# Fitting a minibinder to an Asp/Glu/hydantoin racemase

How could a small protein cover greasy patches on a target while satisfying the polar groups between them? That was the problem posed by this site on an Asp/Glu/hydantoin racemase from Hyphomicrobiales. Phenylalanine, leucine and valine lay beside glutamine, serine, arginine and exposed backbone, all costly to strip of water unless something takes its place.

The target sequence was: MAKAAVEHGHRIGVLATLSTTLVPTVDLLRRQACDAGKDVAIDHELIEGAFQLLAGGDIEAHDAQIRQVLEELSQKVDVVVLAQASMARAVSGTAHRVPVLTSPVLGVENVKRRLEQR

The starting binder, 66 residues long, was: GDEEIDFIYQILDMVQEAESVREIVDFIRSKEKSFVKLVIVDEDTAVVTVGKYALEITPGNVYLDN

Structure prediction before any mutation:
């Protein structure tokens, strides 16, 4: 997924609803661009409040917020990467200005580390 | 407290071992913990709140809120 995003263009948008997915996703994309010898600009955005809507069961509101931010970001970039599978479901079946890819990073070890640091 | 953290570790083990999100959801429900809230988004996604912690669960994967 990250390799495909770097191949699509030079300006990469990254969306996440959790900070714990945003940072590793940006890091992965930077590593893939470096490996490909390609300069990229990464615009990333944390969609604050959206995860809380999902956790509270307001799936429609979660999805609508994601669609709105995606539309806005897609005007500024060549490709958008979604950091979580739940976001891909939210935008499924809609037309987008640019390719929209999902590149979820495995999170089990991150959860363990954060619990150890509490 | 400690009971909540212990349960999160059990969930992490299930995420790594289970073949589906359904299997993980069934495990969580079977334990009947009073400090757990579960939202089933679809066949491939659930959100579980364990005390003050919230987790997004997908096949083979999990993320912690904040």
């Amino acid at each position: 997924m990250a390799k495909a995003a770097v191949e699509h263009g030079h300006r990469i948008g990254v969306l996440a609803t959790l900070s714990t997915t945003l940072v590793p996703t940006v890091d992965l994309l930077r590593r893939q661009a470096c490996d490909a010898g390609k300069d990229v600009a990464i615009d990333h955005e944390l969609i604050e409040g959206a995860f809380q809507l999902l956790a509270g069961g307001d799936i429609e509101a979660h999805d609508a917020q994601i669609r709105q931010v995606l539309e806005e970001l897609s005007q500024k970039v060549d490709v958008v990467v979604l950091a979580q599978a739940s976001m891909a479901r939210a935008v499924s079946g809609t037309a987008h200005r640019v390719p929209v890819l999902t590149s979820p990073v495995l999170g089990v070890e991150n959860v363990k580390r954060r619990l150890e640091q509490r | 407290g400690d009971e909540e953290i212990d349960f999160i570790y059990q969930i992490l083990d299930m995420v790594q071992e289970a073949e589906s999100v359904r299997e993980i959801v069934d495990f969580i429900r079977s334990k009947e913990k009073s400090f757990v809230k579960l939202v089933i988004v679809d066949e491939d996604t659930a959100v579980v709140t364990v005390g003050k912690y919230a987790l997004e669960i997908t096949p083979g994967n999990v993320y912690l809120d904040n």

Nothing was measured in a lab, so every structure and outcome here was a computed prediction. A script chose the substitutions, and each variant was built from and compared with the best design so far, which I will call the baseline.

## D42H and E56S

The D42H and E56S variant was predicted to leave the binder far less able to bind. In the baseline, binder Asp42 on strand 1 formed a salt bridge with target Arg89. Binder Glu56, on strand 3, lay against target Phe51 and hydrogen-bonded to Gln84 and Ser86. The variant had no reliable bound structure, and losing either carboxylate could have been responsible.

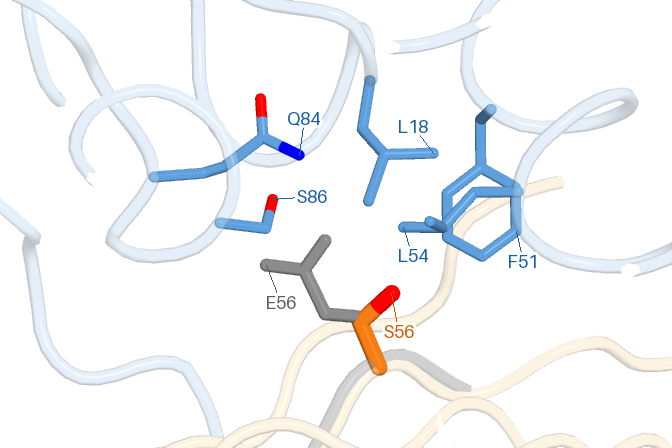
E56S, overlaid on the baseline pose, with the old side chain gray, the new one orange, and target residues including Phe51, Gln84 and Ser86 blue. These views use one predicted model apiece and draw its polar contacts as dashes; only those that persist from model to model count as bonds in the text.

## V15A and E56H

What V15A and E56H did to modelled binding was weaken it sharply. Binder Val15, on helix 1, had only grazed target Val108, which made the well-connected Glu56 the likelier loss. Still, the substitutions came together, and the complex was too uncertain to inspect.

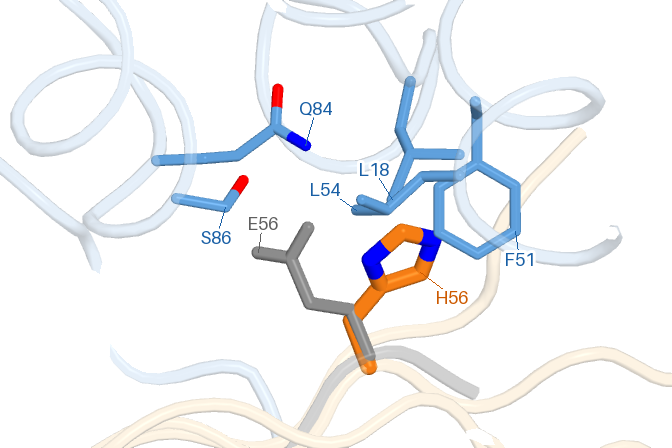
E56H, overlaid on the baseline pose beside target Phe51, Gln84 and Ser86.

## I5V and E56M

With I5V and E56M, predicted affinity was far lower than the baseline's. Valine shortened binder Ile5, which had rested on target Arg118, while methionine kept roughly the reach of Glu56 without its carboxylate. No dependable arrangement emerged to show which mattered.

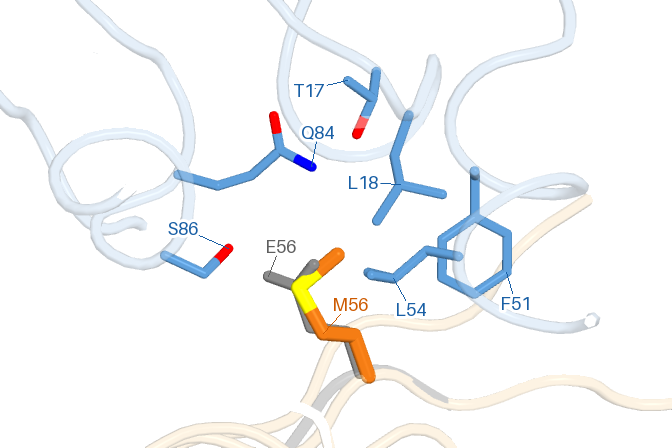
E56M among target Leu18, Phe51, Gln84 and Ser86.

## V41M and A54E

V41M and A54E on the binder sent computed binding far below the baseline. Binder Val41 had nestled among target Leu54, Ile59 and Arg89, and binder Ala54 against target Phe51. Longer side chains may have crowded these spots, or buried a charge beside the ring, but the variant could not be placed with confidence.

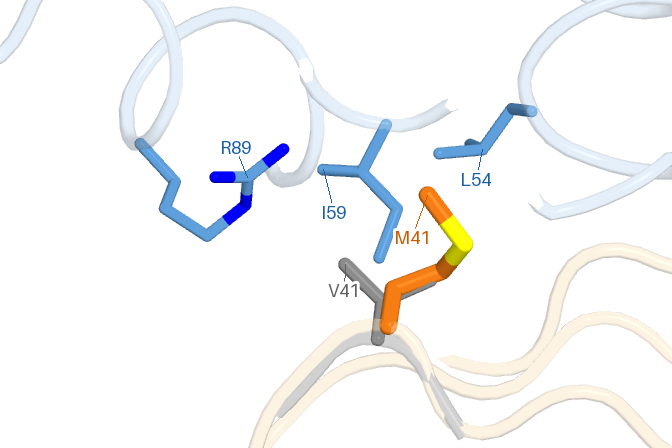
V41M, overlaid on the baseline pose near target Leu54, Ile59 and Arg89.

## L64I and N66S

The L64I and N66S variant was expected to bind better, and it became the baseline. Like the leucine before it, binder Ile64 on strand 4 touched target Val111 and Arg114 and made a backbone hydrogen bond to Thr20. The binder's terminal residue traded a backbone hydrogen bond to target Arg114 for a hydrogen bond to Ser19, and binder Val62 gained contact with target Val111. This end may have seated better, through either substitution or both.

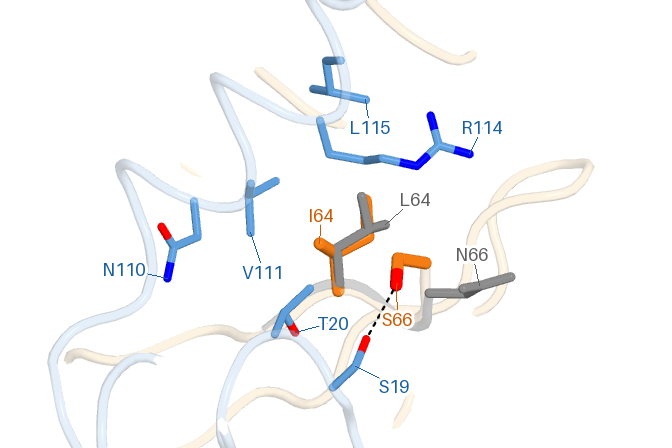
L64I and N66S with target Ser19, Thr20, Val111 and Arg114.

## Y53N and T58R

The effect of Y53N and T58R was to weaken predicted binding greatly. On binder strand 3, Asn53 lost the tyrosine's contact with target Leu115, while the arginine, like Thr58, still touched target Ala85. Lost packing or the bulky new positive charge could have been the cause.

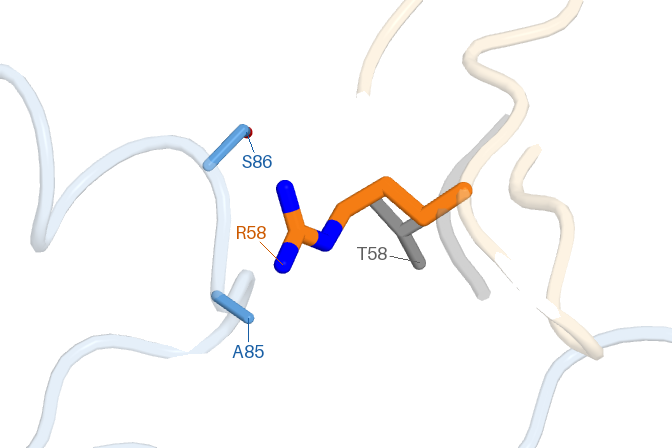
T58R beside target Ala85 and Ser86.

## Y53F and E56L

The Y53F and E56L variant's computed affinity was lower than the baseline's. Binder Phe53 kept contact with target Leu115 and added Arg114. Binder Leu56 lay against target Leu18, Phe51, Gln84 and Ser86, but without glutamate's hydrogen bonds, and binder Val41 left target Arg89. In this pairing, the added packing apparently did not cover the losses.

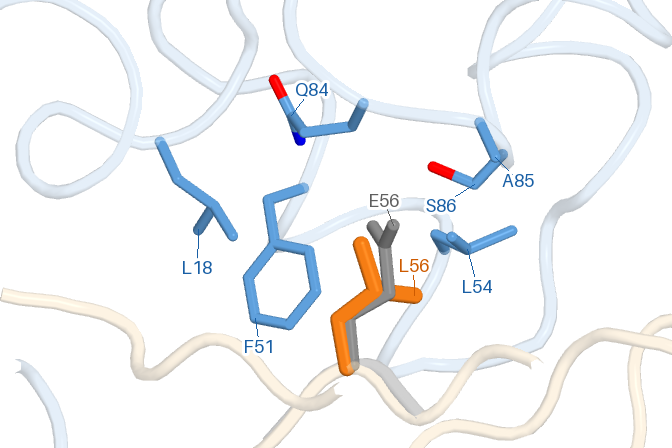
E56L among target Leu18, Phe51, Gln84 and Ser86.

## L55A and Y63M

L55A and Y63M brought modelled binding steeply down, leaving no trustworthy complex. Binder Tyr63 on strand 4 had fitted among target Thr21, Gln84, Val105 and Gly107, hydrogen-bonding to the Val105 backbone, and methionine offered neither its ring nor its hydroxyl. Binder Leu55 had scarcely met the target, though it may have supported the binder's fold.

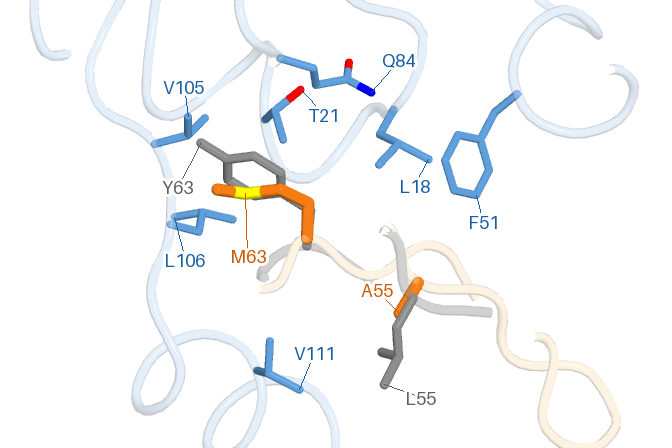
Y63M and L55A with target Thr21, Phe51, Gln84, Val105 and Val111.

## L12M and E56L

The L12M and E56L variant was predicted to leave the binder about as able to bind, and was not carried forward. Binder Met12 on helix 1 kept leucine's contacts with target Val111 and Lys112 and also reached Val108. Binder Leu56 again swapped hydrogen bonds for packing, while binder Val62 gained a backbone hydrogen bond to target Val108 and some packing elsewhere lapsed.

So Glu56 was replaceable in this setting. Either leucine cost little there or Met12 compensated, since E56L was never tried alone.

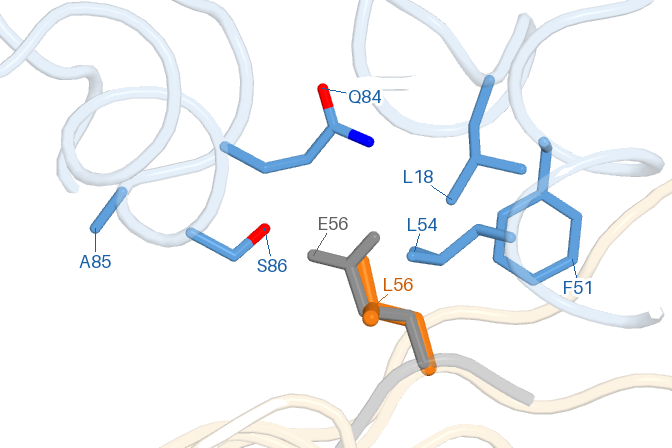
E56L near target Leu18, Phe51 and Gln84.

## A54S and E56A

What A54S and E56A did to computed binding was weaken it severely. Both binder positions still touched target Phe51, but Ala56 lacked the hydrogen bonds to target Gln84 and Ser86. Binder Val47 slipped off target Phe51, and binder Tyr63 moved its hydrogen bond from the target backbone at Val105 to Ala85. The disturbance seemed to spread across the sheet.

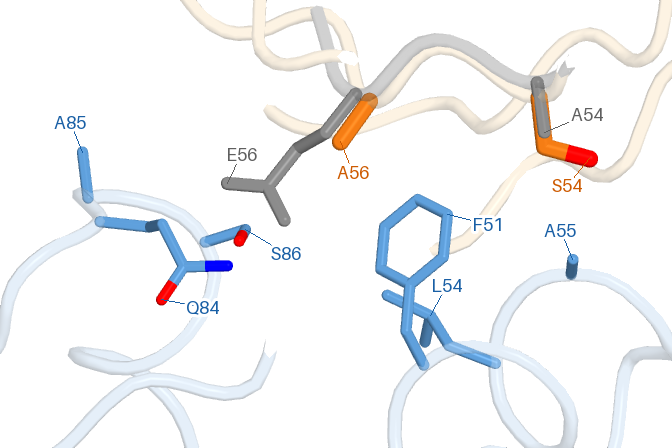
E56A and A54S beside target Phe51, Gln84 and Ser86.

## L55Q and Y63W

With L55Q and Y63W, expected affinity was much lower than the baseline's. Tryptophan may have fitted poorly where binder Tyr63 had met the target's Val105 loop, and polar glutamine may have unsettled the binder's strand 3. There was no credible complex to check, and positions 55 and 63 had again changed together.

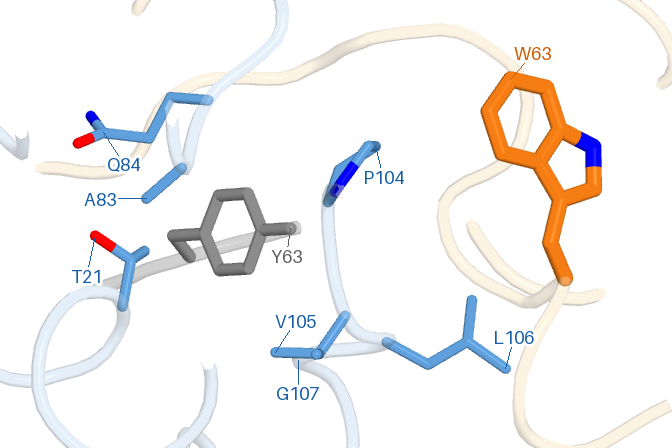
Y63W, overlaid on the baseline pose among target Thr21, Gln84, Val105 and Gly107.

## E56D and G60A

E56D and G60A on the binder put predicted binding far below the baseline, with no settled binding mode. Aspartate kept the charge but, one carbon shorter, may have failed to reach target Gln84 and Ser86. Alternatively, the binder's loop may have needed the flexibility of Gly60, which had only brushed target Leu106.

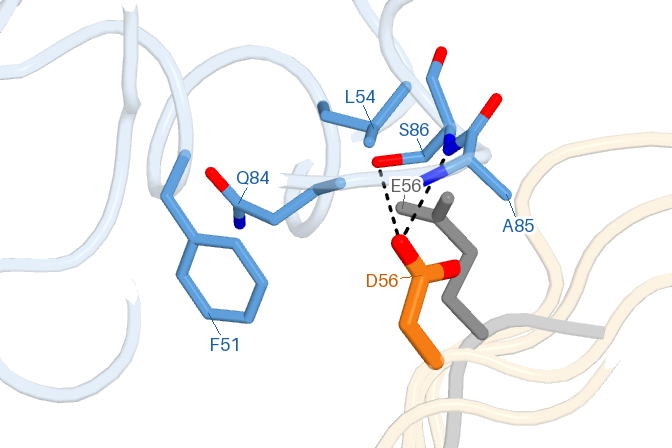
E56D near target Phe51, Gln84 and Ser86.

## M14K and T58D

The M14K and T58D variant was predicted to bind better, and both substitutions joined the baseline. Binder position 14 had no lasting target contact before or after, and Asp58 touched target Ala85 as threonine had. Binder Glu56 gained a hydrogen bond to the target's Ser86 backbone and binder Ile64 settled against target Thr20, although binder Val41 and Tyr63 lost some packing. The benefit may have been indirect, and neither substitution could claim it alone.

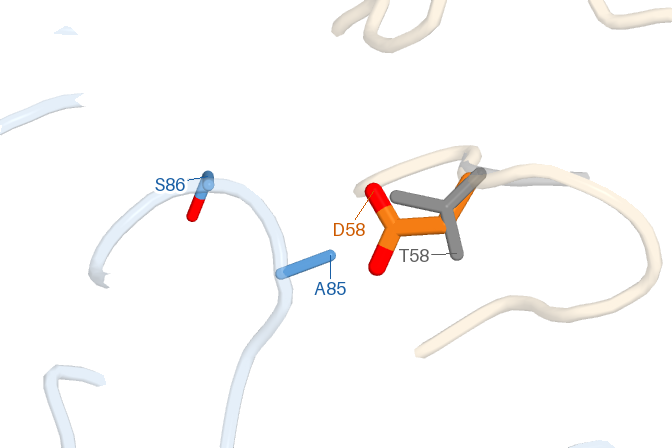
T58D beside target Ala85 and Ser86.

## D58T and S66N

The effect of D58T and S66N, both returns to starting residues, was to weaken modelled binding. Binder Thr58 now only skimmed target Ala85, while binder Asn66 rested on target Arg114, which serine had hardly reached. The newly gained contacts with target Thr20 and the Ser86 backbone disappeared. Because the binder kept Lys14 and Ile64, this suggested that Asp58, Ser66 or both had been contributing.

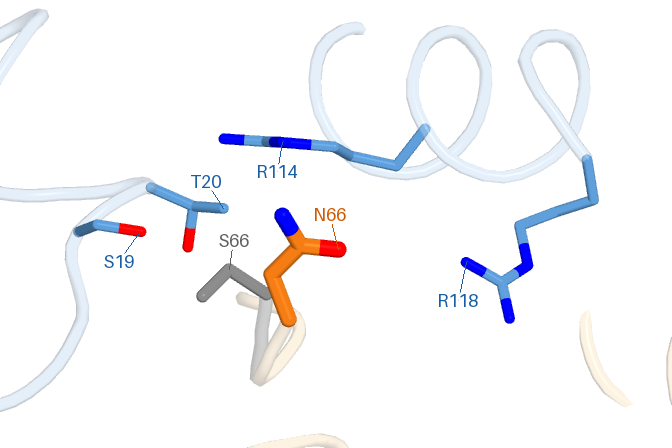
S66N with target Ser19, Thr20, Arg114 and Arg118.

## I5D and Y53H

The I5D and Y53H variant's predicted affinity was higher, and it became the baseline. Binder Asp5 gave up isoleucine's packing against target Arg118, and binder His53 gave up tyrosine's against target Leu115, leaving each with only glancing contact. Binder Thr45 met target Ser86 and binder Tyr63 regained packing against target Val105, but binder Ile64 and Asp65 lost contacts. These shifts did not clearly explain the gain.

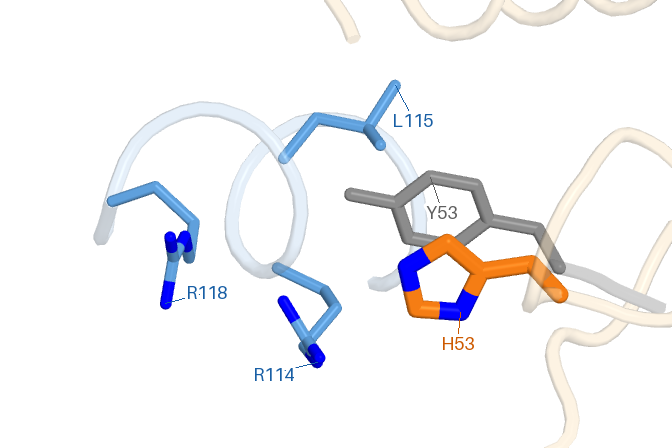
Y53H near target Arg114, Leu115 and Arg118.

## N61D and S66T

N61D and S66T drove computed binding sharply down. Binder Asn61 had hydrogen-bonded to the target backbone at Val105 and Gly107 and leaned on Leu106, whereas aspartate kept only the Gly107 bond. An amide can donate a hydrogen bond and a carboxylate cannot, which plausibly mattered. However, binder Thr66 also replaced a backbone hydrogen bond to target Arg114 with simple packing.

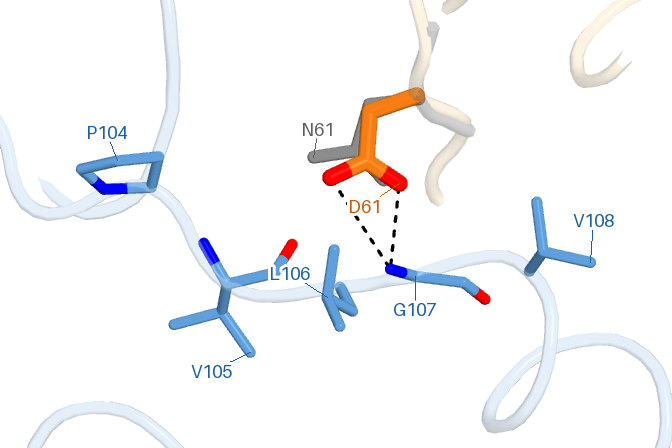
N61D beside target Val105, Leu106 and Gly107.

## A54I and I64A

The A54I and I64A variant was expected to leave the binder much less able to bind. Binder Ala64 kept the backbone hydrogen bond to target Thr20 but no longer reached Val111 or Arg114. The larger binder Ile54 touched target Ala55 as well as Phe51, while binder Val47 lost its contact with that ring. A gap at one position, crowding at the other, or both could have done the damage.

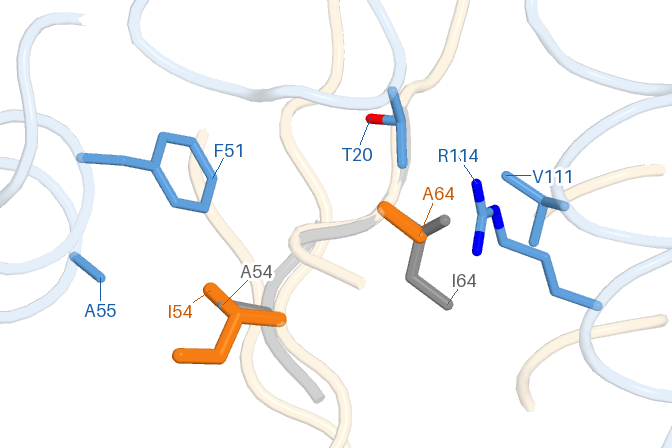
I64A and A54I with target Thr20, Phe51, Ala55, Val111 and Arg114.

## The resulting design and what the target wanted

The best design overall came from the I5D and Y53H variant, which also carried M14K, T58D, L64I and N66S. It was predicted to bind far better than the start, with a confidently modelled interface.

Its sequence was: GDEEDDFIYQILDKVQEAESVREIVDFIRSKEKSFVKLVIVDEDTAVVTVGKHALEIDPGNVYIDS

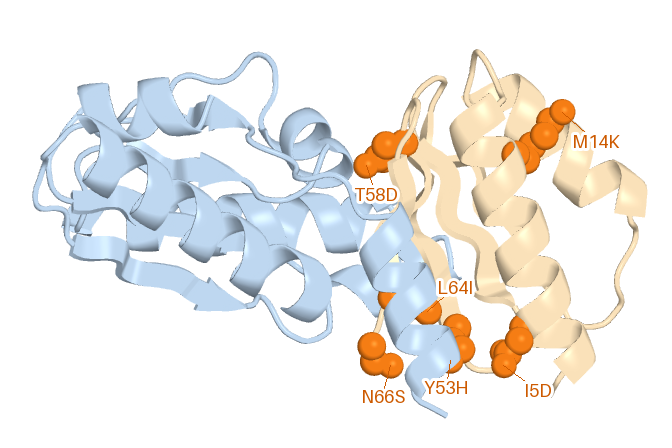
The final complex, with the target pale blue, the binder pale orange and side chains that differ from the start as orange spheres.

Because substitutions always came in pairs, the lessons for single positions remained inferences. The predictions favored compact nonpolar side chains at binder Val41, Val47 and Ala54, covering the target's Phe51, Leu54 and Ile59 patch. They favored larger ones at binder Leu12 and Ile64 against target Val111, with binder Ile8 and Tyr9 covering target Leu115.

For the polar groups, they favored matched partners: binder Asp42 for target Arg89, binder Glu56 for target Gln84 and Ser86, and the binder's Asn61 amide and Tyr63 phenol for the target backbone around Val105. Leucine was the only replacement for Glu56 that held level, and only alongside Met12. Small polar Asp58 and Ser66 suited the binder's edges, while its positions 5 and 53 did not need to stay hydrophobic.

The predictions argued against bulk or polarity at binder position 54, shortening 56 or 64, arginine at 58, an acid at 61, and replacing Leu55 and Tyr63 together. Overall, they favored close packing over the greasy patches, with hydrogen-bonding groups of suitable length between them.